Side-chain replacements in an antibody Fv designed against Cas2

The target was the CRISPR-associated endoribonuclease Cas2: MIDLLVCYDVKTETEAGRRRLRRVAKICVAHGQRVQNSVFEVGVTDVQLLQLREKLLNAMDVTEDSIRIYRLRQPREKFVEAHGVDKYMDFSEPLIL

The starting Fv, with its heavy (H:) and light (L:) chains each numbered sequentially, was: VH: EVQLVQSGAEVKKPGESLKISCKGSGYSFADDWFGWVRQMPGKGLEWMGIIDLSIGATRYSPSFQGQVTISADKSITTAYLQWSSLKASDTAMYYCAREEETEDYTTTWLWGQGTLVTVSS VL: DIVMTQTPLSSPVTLGQPASISCRSSQSLLYFYLGNELSWLQQRPGQPPRLLIYEGSYRYSGVPDRFSGSGAGTDFTLKISRVEAEDVGVYYCMQTFQFPPTFGGGTKVEIK

Predicted structure:
């Protein structure tokens, strides 16, 4: 399993851009845990990563939007610090399968 | 037109296995995922989990992790919900659902008709 | 999980009079400055749920304009300006901000 941090910035000046934002967010909510408004922690296999990337690329506009996918060092709880008010889910919950 | 059609009602005894289905039809499967929702008699709605057919990933709500198995057959666009050993407390209506963007780019929630599962001695 | 608290549990209403349903989330559902990840569903007796309001305030296509949603962040309201006989059923708020989606406990609207 690979732990990812998915970060996105979708241009929302048009209705089409707002639709893309909703689609990108929906993909991320379905497959990950929101840790900030446009930042998700996602756990995947190597095969699932390829398919998730394709799904995100199909939802975005590469000329206007930005998506970054970082591979996190495992175990996630050892290499992630969280401070302050947190909408963040408990690390003990499964992220994926 | 996208539709979700579920398998028929089931009457079972405790300890029996069961697998119910939800078949999607229509052109709009861009997201290719299905969710399962439980409604116990006289109670509200509870999200059980999802399966994304395009990624081959399942995800369970915490209270349902290890209690049921969600699976799919992508070749017939069908999701499944199954129990290895039913309990009386599994008596409920089970809905499949998915969020979908319509042709006019509004959001909708598609719901199957429901599958009533009754588990009694 | 995000807890959705819905009031009242039951709302008996005289035909033609307004009904108001409240939903409160345990954390903000506001997605940036763009919208709230909150939907209102209607479940008529013996039927599956159906969508009424999405993103806190937008009526889904074909939903009568007597239904309106308002609120933001943690506090949301569904209003029916003039209750009709076909509005009998149970109403749920649902958040999709964080997995798993969670529902309010439901509000039964009935004619008294």
């Amino acid at each position: 399993m690979i732990d990812l941090l998915v970060c996105y910035d979708v241009k929302t000046e048009t209705e089409a851009g707002r639709r893309r934002l909703r689609r990108v967010a929906k993909i991320c909510v379905a497959h990950g845990q929101r840790v900030q408004n446009s930042v998700f922690e996602v756990g995947v296999t190597d095969v699932q990563l390829l398919q998730l990337r394709e799904k995100l690329l199909n939802a975005m506009d590469v000329t206007e939007d930005s998506i970054r996918i970082y591979r996190l060092r495992q175990p996630r709880e050892k290499f992630v610090e969280a401070h302050g008010v947190d909408k963040y889910m408990d690390f003990s919950e499964p992220l994926i399968l | 037109e996208v539709q979700l059609v579920q398998s028929g009602a089931e009457v079972k005894k405790p300890g029996e296995s069961l697998k119910i289905s939800c078949k999607g039809s229509g052109y709009s499967f861009a997201d290719d995922w299905f969710g399962w929702v439980r409604q116990m008699p006289g109670k509200g709605l509870e999200w059980m989990g999802i399966i994304d057919l395009s990624i081959g990933a399942t995800r369970y709500s915490p209270s349902f992790q290890g209690q049921v198995t969600i699976s799919a057959d992508k070749s017939i666009t069908t999701a499944y919900l199954q129990w290895s050993s039913l309990k009386a407390s599994d008596t409920a209506m089970y809905y499949c659902a998915r969020e979908e963007e319509t042709e006019d780019y509004t959001t909708t929630w598609l719901w199957g008709q429901g599958t009533l599962v009754t588990v009694s001695s | 999980d995000i807890v959705m608290t819905q009031t009242p549990l039951s709302s008996p209403v005289t035909l033609g009079q307004p009904a108001s349903i409240s939903c409160r989330s345990s954390q903000s559902l506001l997605y940036f400055y763009l919208g709230n990840e909150l939907s209102w569903l209607q479940q008529r007796p013996g039927q599956p749920p159906r969508l009424l309001i999405y993103e806190g305030s937008y009526r889904y296509s074909g939903v009568p304009d007597r239904f309106s949603g308002s609120g933001a962040g943690t506090d949301f309201t569904l209003k029916i300006s003039r209750v009709e006989a076909e509005d009998v059923g149970v109403y749920y708020c649902m958040q999709t901000f964080q997995f798993p989606p969670t529902f309010g406990g439901g509000t039964k609207v009935e004619i008294k």

Nothing was measured in the laboratory; all structures and effects on binding were computed predictions.

Predicted affinity for the target was greatly reduced after H:D52S. In the starting design, H:Asp52 in CDR-H2 packed against and hydrogen-bonded to target His31, and formed a salt bridge with target Lys55. The variant gave no reliable pose, but the shorter, neutral serine presumably could not sustain these interactions. The starting design remained the current lead.

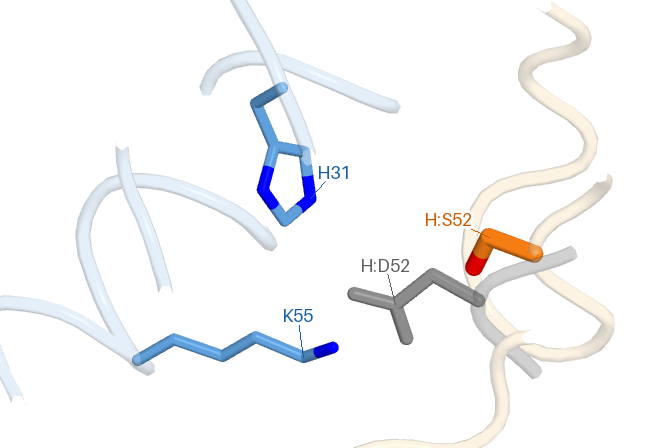
H:D52S beside target His31 and Lys55, with the old side chain in gray, the new one in orange and target residues in blue. Only one of the repeated predictions is pictured each time, with dashes for its possible hydrogen bonds; the discussion ignores those that don't recur across predictions.

The modelled effect of L:F99V on binding was detrimental. L:Phe99 in CDR-L3 had only grazed target Val29, Gly32 and Gln33, yet the valine variant could not be placed on the target with confidence. Such light contacts did not explain the loss, although the ring may have supported the surrounding loops. Phenylalanine was retained.

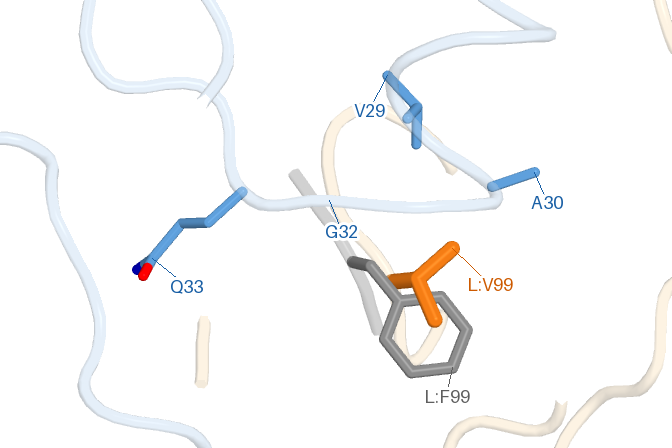
L:F99V with target Val29, Ala30, Gly32 and Gln33.

After L:Q27S, computed binding of the target remained comparable. L:Gln27 in CDR-L1 rested against target Lys87, which the smaller serine hardly reached. That contact apparently contributed little, and the replacement was not carried forward.

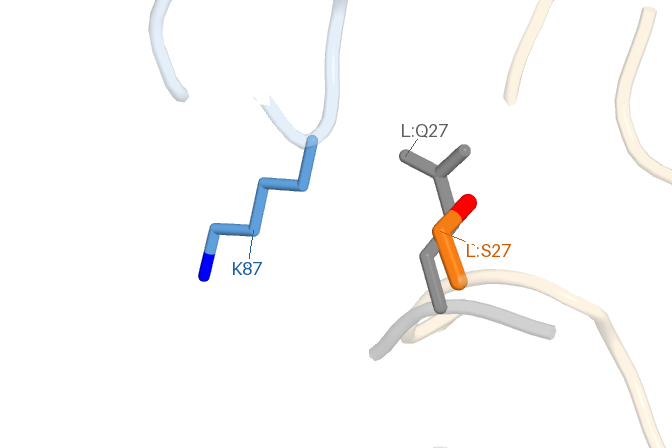
L:Q27S beside target Lys87.

Expected affinity was essentially unchanged after L:Q98N. L:Gln98 in CDR-L3 packed against target Arg34 and hydrogen-bonded to its backbone. Asparagine, a shorter amide, still made a hydrogen bond to Arg34, but in a shifted pose: L:Leu34 exchanged target Thr12 for Arg22, and L:Gln27 left target Lys87. Either amide seemed acceptable here, and the current lead kept glutamine.

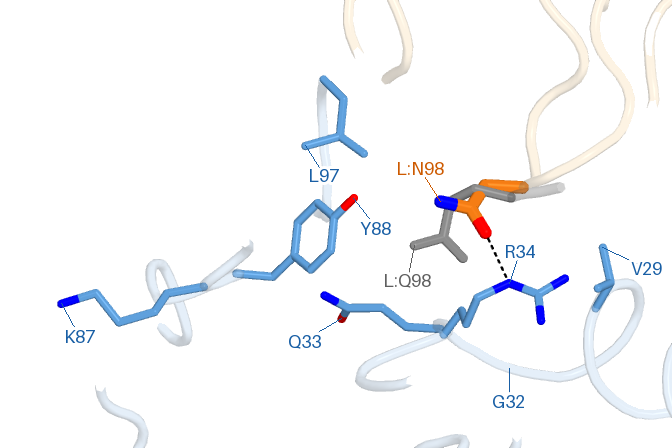
L:Q98N among target residues including Gln33, Arg34 and Lys87.

The effect of H:E99T on binding was predicted to be detrimental. H:Glu99 in CDR-H3 lay against target Lys26, whereas no dependable pose emerged with threonine. Exchanging an acid for a neutral, branched side chain probably removed a useful attraction to the lysine. The variant was discarded.

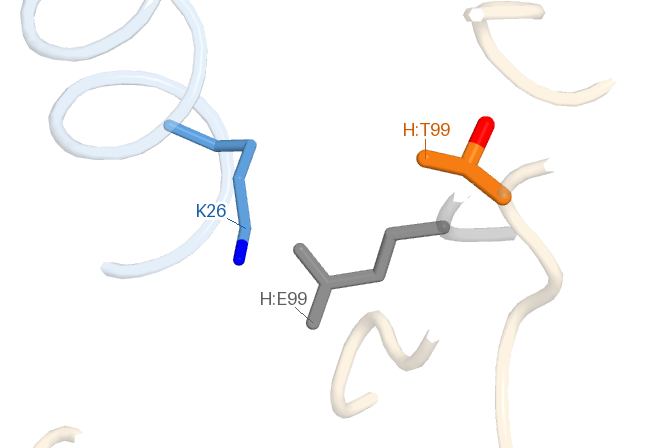
H:E99T beside target Lys26.

Modelled binding remained comparable after H:A30E. Neither alanine nor glutamate at this CDR-H1 position contacted the target consistently. Elsewhere, L:Gln27 lost its packing against target Lys87 and L:Leu34 against target Thr12, again suggesting that these contacts were dispensable. The replacement was not adopted.

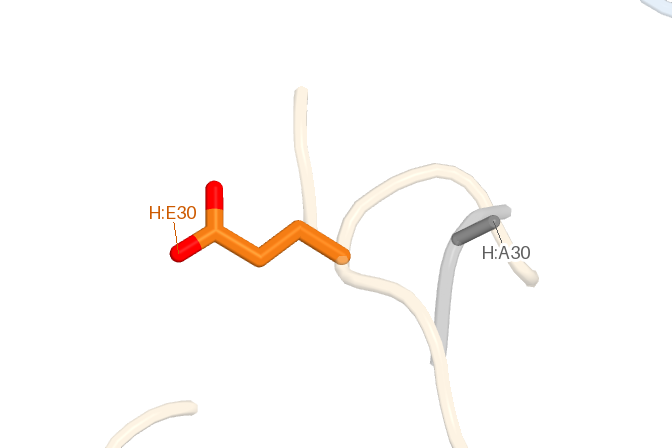
H:A30E, with the old binder laid onto the new pose and no target residue near enough to be drawn.

Predicted affinity improved after H:W33F. H:Trp33 in CDR-H1 had merely brushed target Lys26, while phenylalanine packed against target Ala30 and His31. The smaller ring appeared to fit this helical surface better, enough to outweigh the packing lost between H:Ile50 and target Ala30 and between H:Ile55 and target Gln48 and Leu52. This variant became the current lead.

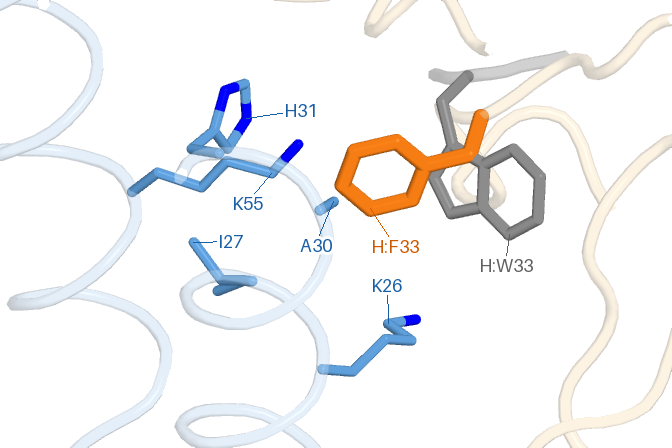
H:W33F with target Lys26, Ile27, Ala30, His31 and Lys55.

The computed effect of H:D52E on binding was strongly detrimental. Glutamate preserved the hydrogen bond to target His31 and the salt bridge with target Lys55, but it packed against Lys55 instead of His31, and the neighboring H:Ser54 lost its hydrogen bond to that lysine. Together with the serine result, this suggested that the site needed both the charge and the short reach of aspartate, which was retained.

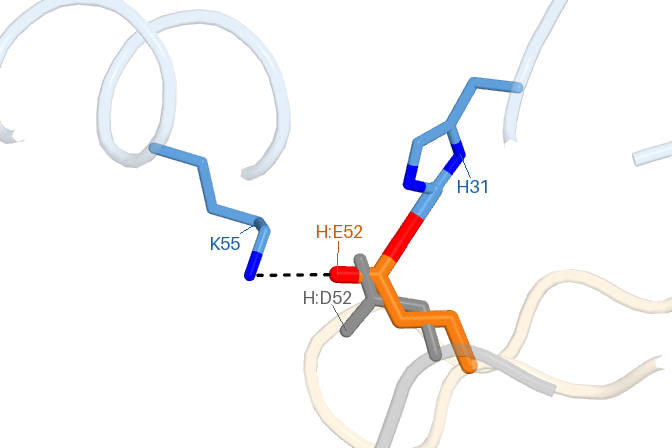
H:D52E beside target His31 and Lys55.

Binding after H:D32E was expected to remain comparable. Neither acid at this CDR-H1 position held a persistent contact with the target, so the added length seemed to offer nothing. The current lead was left as it was.

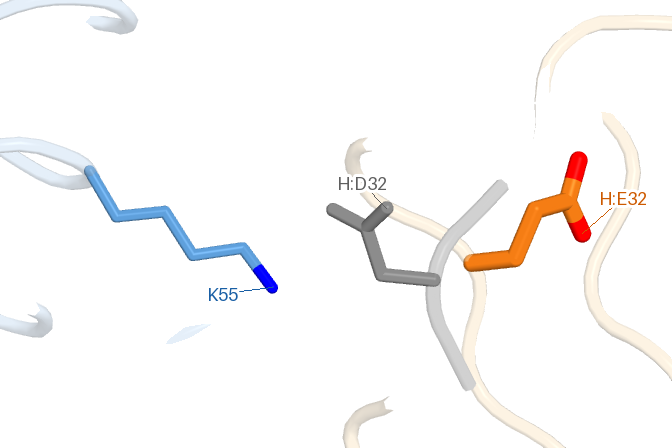
H:D32E with target Lys55.

After the paired replacements H:E99D and L:L30Y, modelled affinity improved. H:Asp99 kept the packing that glutamate had made against target Lys26 and added a salt bridge to it. Position L:30 in CDR-L1 had no stable target contact as either leucine or tyrosine. Further along CDR-H3, H:Asp104 gained packing against target Arg19, while H:Tyr105 gained packing against target Arg23 and a hydrogen bond from its own backbone to Lys26. In exchange, H:Glu101 lost a salt bridge with target Arg19, and L:Tyr31 lost its hydrogen bond to target Tyr8 and its contact with target Arg34.

The shorter acid may have seated CDR-H3 better on the basic helix, but neither replacement was tested alone, so the gain could not be assigned to either. Both entered the current lead.

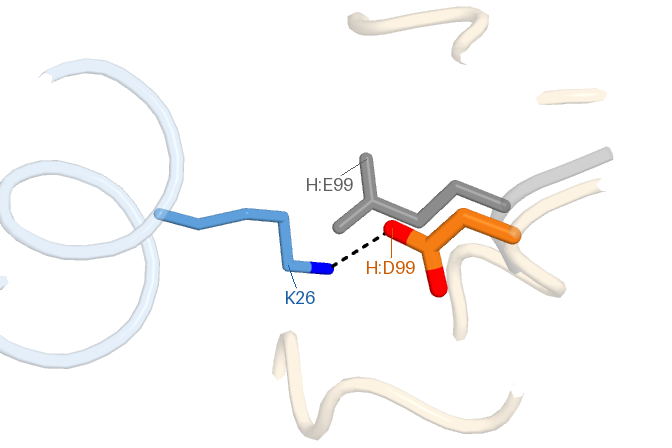
H:E99D beside target Lys26.

The predicted effect of H:D31W on binding was unfavorable. H:Asp31 in CDR-H1 formed salt bridges with target Arg23 and Lys55, which tryptophan replaced with packing against target Arg23 and Lys26. H:Phe33 lost contact with Lys26, and H:Asp104 with target Arg19 and Arg22. New salt bridges from H:Glu101 to Arg23 and from L:Glu55 to Arg22 apparently did not compensate. Charge seemed more useful than aromatic bulk here, and aspartate stayed.

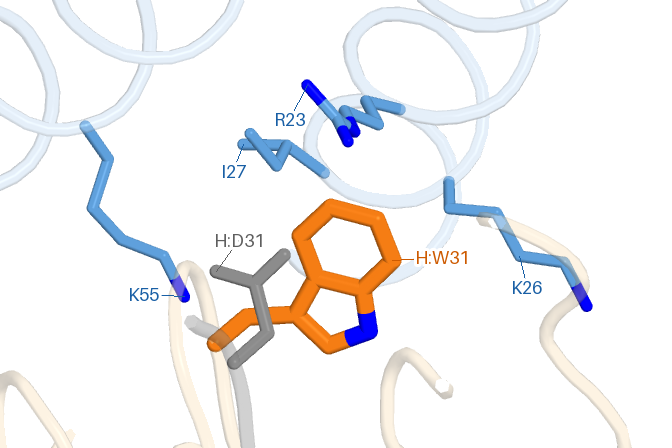
H:D31W with target Arg23, Lys26, Ile27 and Lys55.

Computed binding was comparable after L:L34I. Leucine and isoleucine at this CDR-L1 position both lay against target Leu21 and Arg22, suggesting that the patch accepted either branching pattern. The current lead kept leucine.

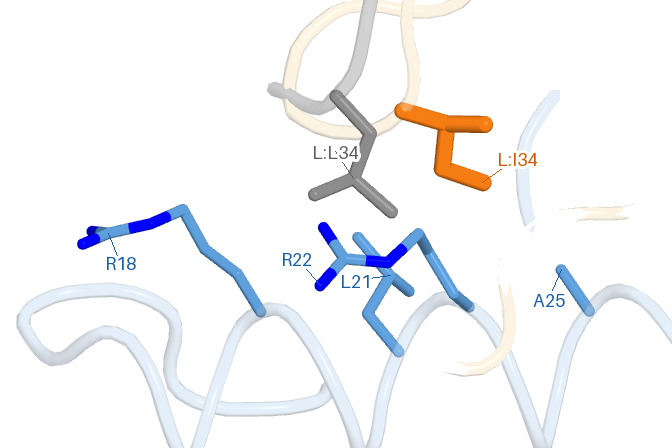
L:L34I with target Arg18, Leu21, Arg22 and Ala25.

Affinity after H:S54D was predicted to improve. The hydrogen bond from H:Ser54 in CDR-H2 to target Lys55 became a salt bridge, adding to the acidic cluster of H:Asp31 and H:Asp52 around that lysine. H:Ile50 regained its packing against target Ala30, as did H:Ile55 against target Gln48 and Leu52, although H:Arg59 lost a hydrogen bond to the backbone of target Ala30. Better charge pairing and restored packing probably both contributed, and the variant became the current lead.

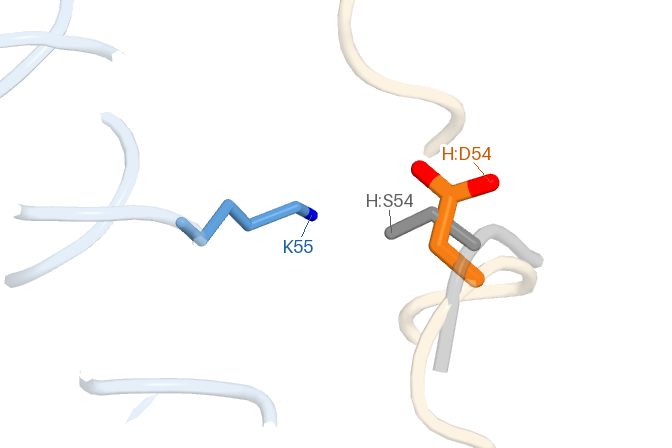
H:S54D beside target Lys55.

The combined effect of H:I55V and L:F32P on modelled binding was neutral. In CDR-H2, valine kept the contacts of H:Ile55 with target His31, Gln48 and Gln51, but not those with Leu52 and Lys55. In CDR-L1, L:Phe32 had skimmed target Leu21, and proline lightly touched both Leu21 and target Asn37. H:Ile50 lost target Ala30, while H:Arg59 gained packing against target Ile96. Hydrogen bonds also formed from the H:Gly56 backbone to target Gln48 and from L:Gln27 to the backbone of target Lys87. Gains and losses may have balanced, and neither replacement was kept.

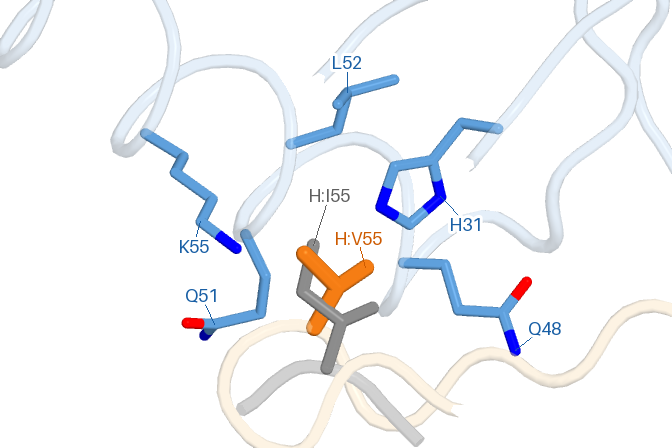
H:I55V with target His31, Gln48, Gln51, Leu52 and Lys55.

Predicted binding deteriorated sharply after H:Y105R. H:Tyr105 in CDR-H3 lay across target Arg19, Arg22 and Arg23, with its backbone hydrogen-bonded to target Lys26. Arginine packed only against Arg22, bringing like charges together. H:Asp104, H:Ile50 and H:Ala57 also lost their packing against target Arg19, Ala30 and Gln48, respectively, though H:Asp99 gained packing against Lys26 and H:Arg59 a hydrogen bond to the backbone of target Ala30. Repulsion and the loss of the aromatic surface were the likely causes, and tyrosine was retained.

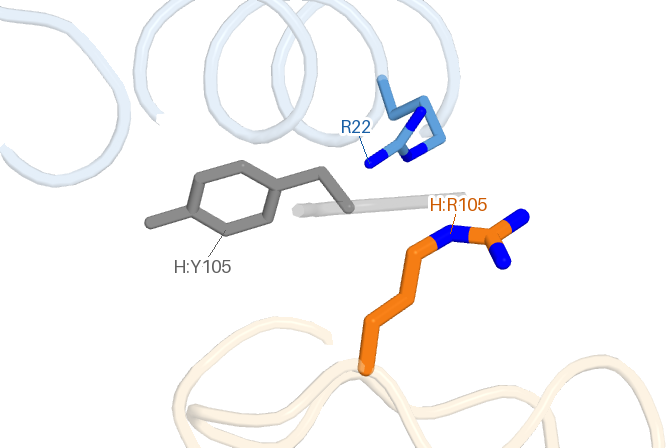
H:Y105R beside target Arg22, with the old binder laid onto the new pose.

The best design carried H:W33F, H:S54D, H:E99D and L:L30Y. It was predicted to bind far better than the starting Fv, through a confidently modelled interface. Its sequence was: VH: EVQLVQSGAEVKKPGESLKISCKGSGYSFADDFFGWVRQMPGKGLEWMGIIDLDIGATRYSPSFQGQVTISADKSITTAYLQWSSLKASDTAMYYCARDEETEDYTTTWLWGQGTLVTVSS VL: DIVMTQTPLSSPVTLGQPASISCRSSQSLYYFYLGNELSWLQQRPGQPPRLLIYEGSYRYSGVPDRFSGSGAGTDFTLKISRVEAEDVGVYYCMQTFQFPPTFGGGTKVEIK

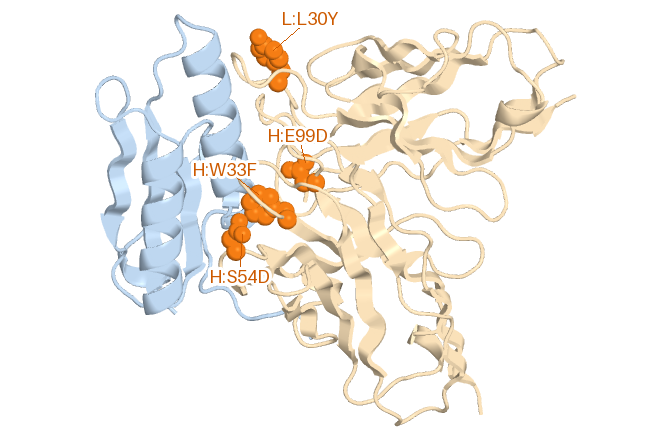
The whole final complex, with the target in pale blue, the binder in pale orange and side chains that differ from the start as orange spheres.

Overall, the predictions favored short acidic side chains facing the basic helices of Cas2. H:Asp31, H:Asp52 and H:Asp54 surrounded target Lys55, with H:Asp31 also reaching target Arg23, while H:Asp99 joined H:Glu101 at target Lys26. They also favored a compact aromatic ring at H:33, against target Lys26 and Ala30, and tyrosine at H:105, across target Arg19, Arg22 and Arg23.

Aliphatic side chains at H:55 and L:34 supplied further packing and seemed to tolerate conservative change, as did the amide at L:98 beside target Arg34. H:Arg59, L:Tyr31 and the backbone of L:Phe97 added hydrogen bonds, but these positions were never varied. The predictions argued against removing the acid at H:31, H:52 or H:99, lengthening it at H:52, shrinking L:Phe99 to valine despite its slight contact, and placing a positive charge at H:105 among the target's arginines.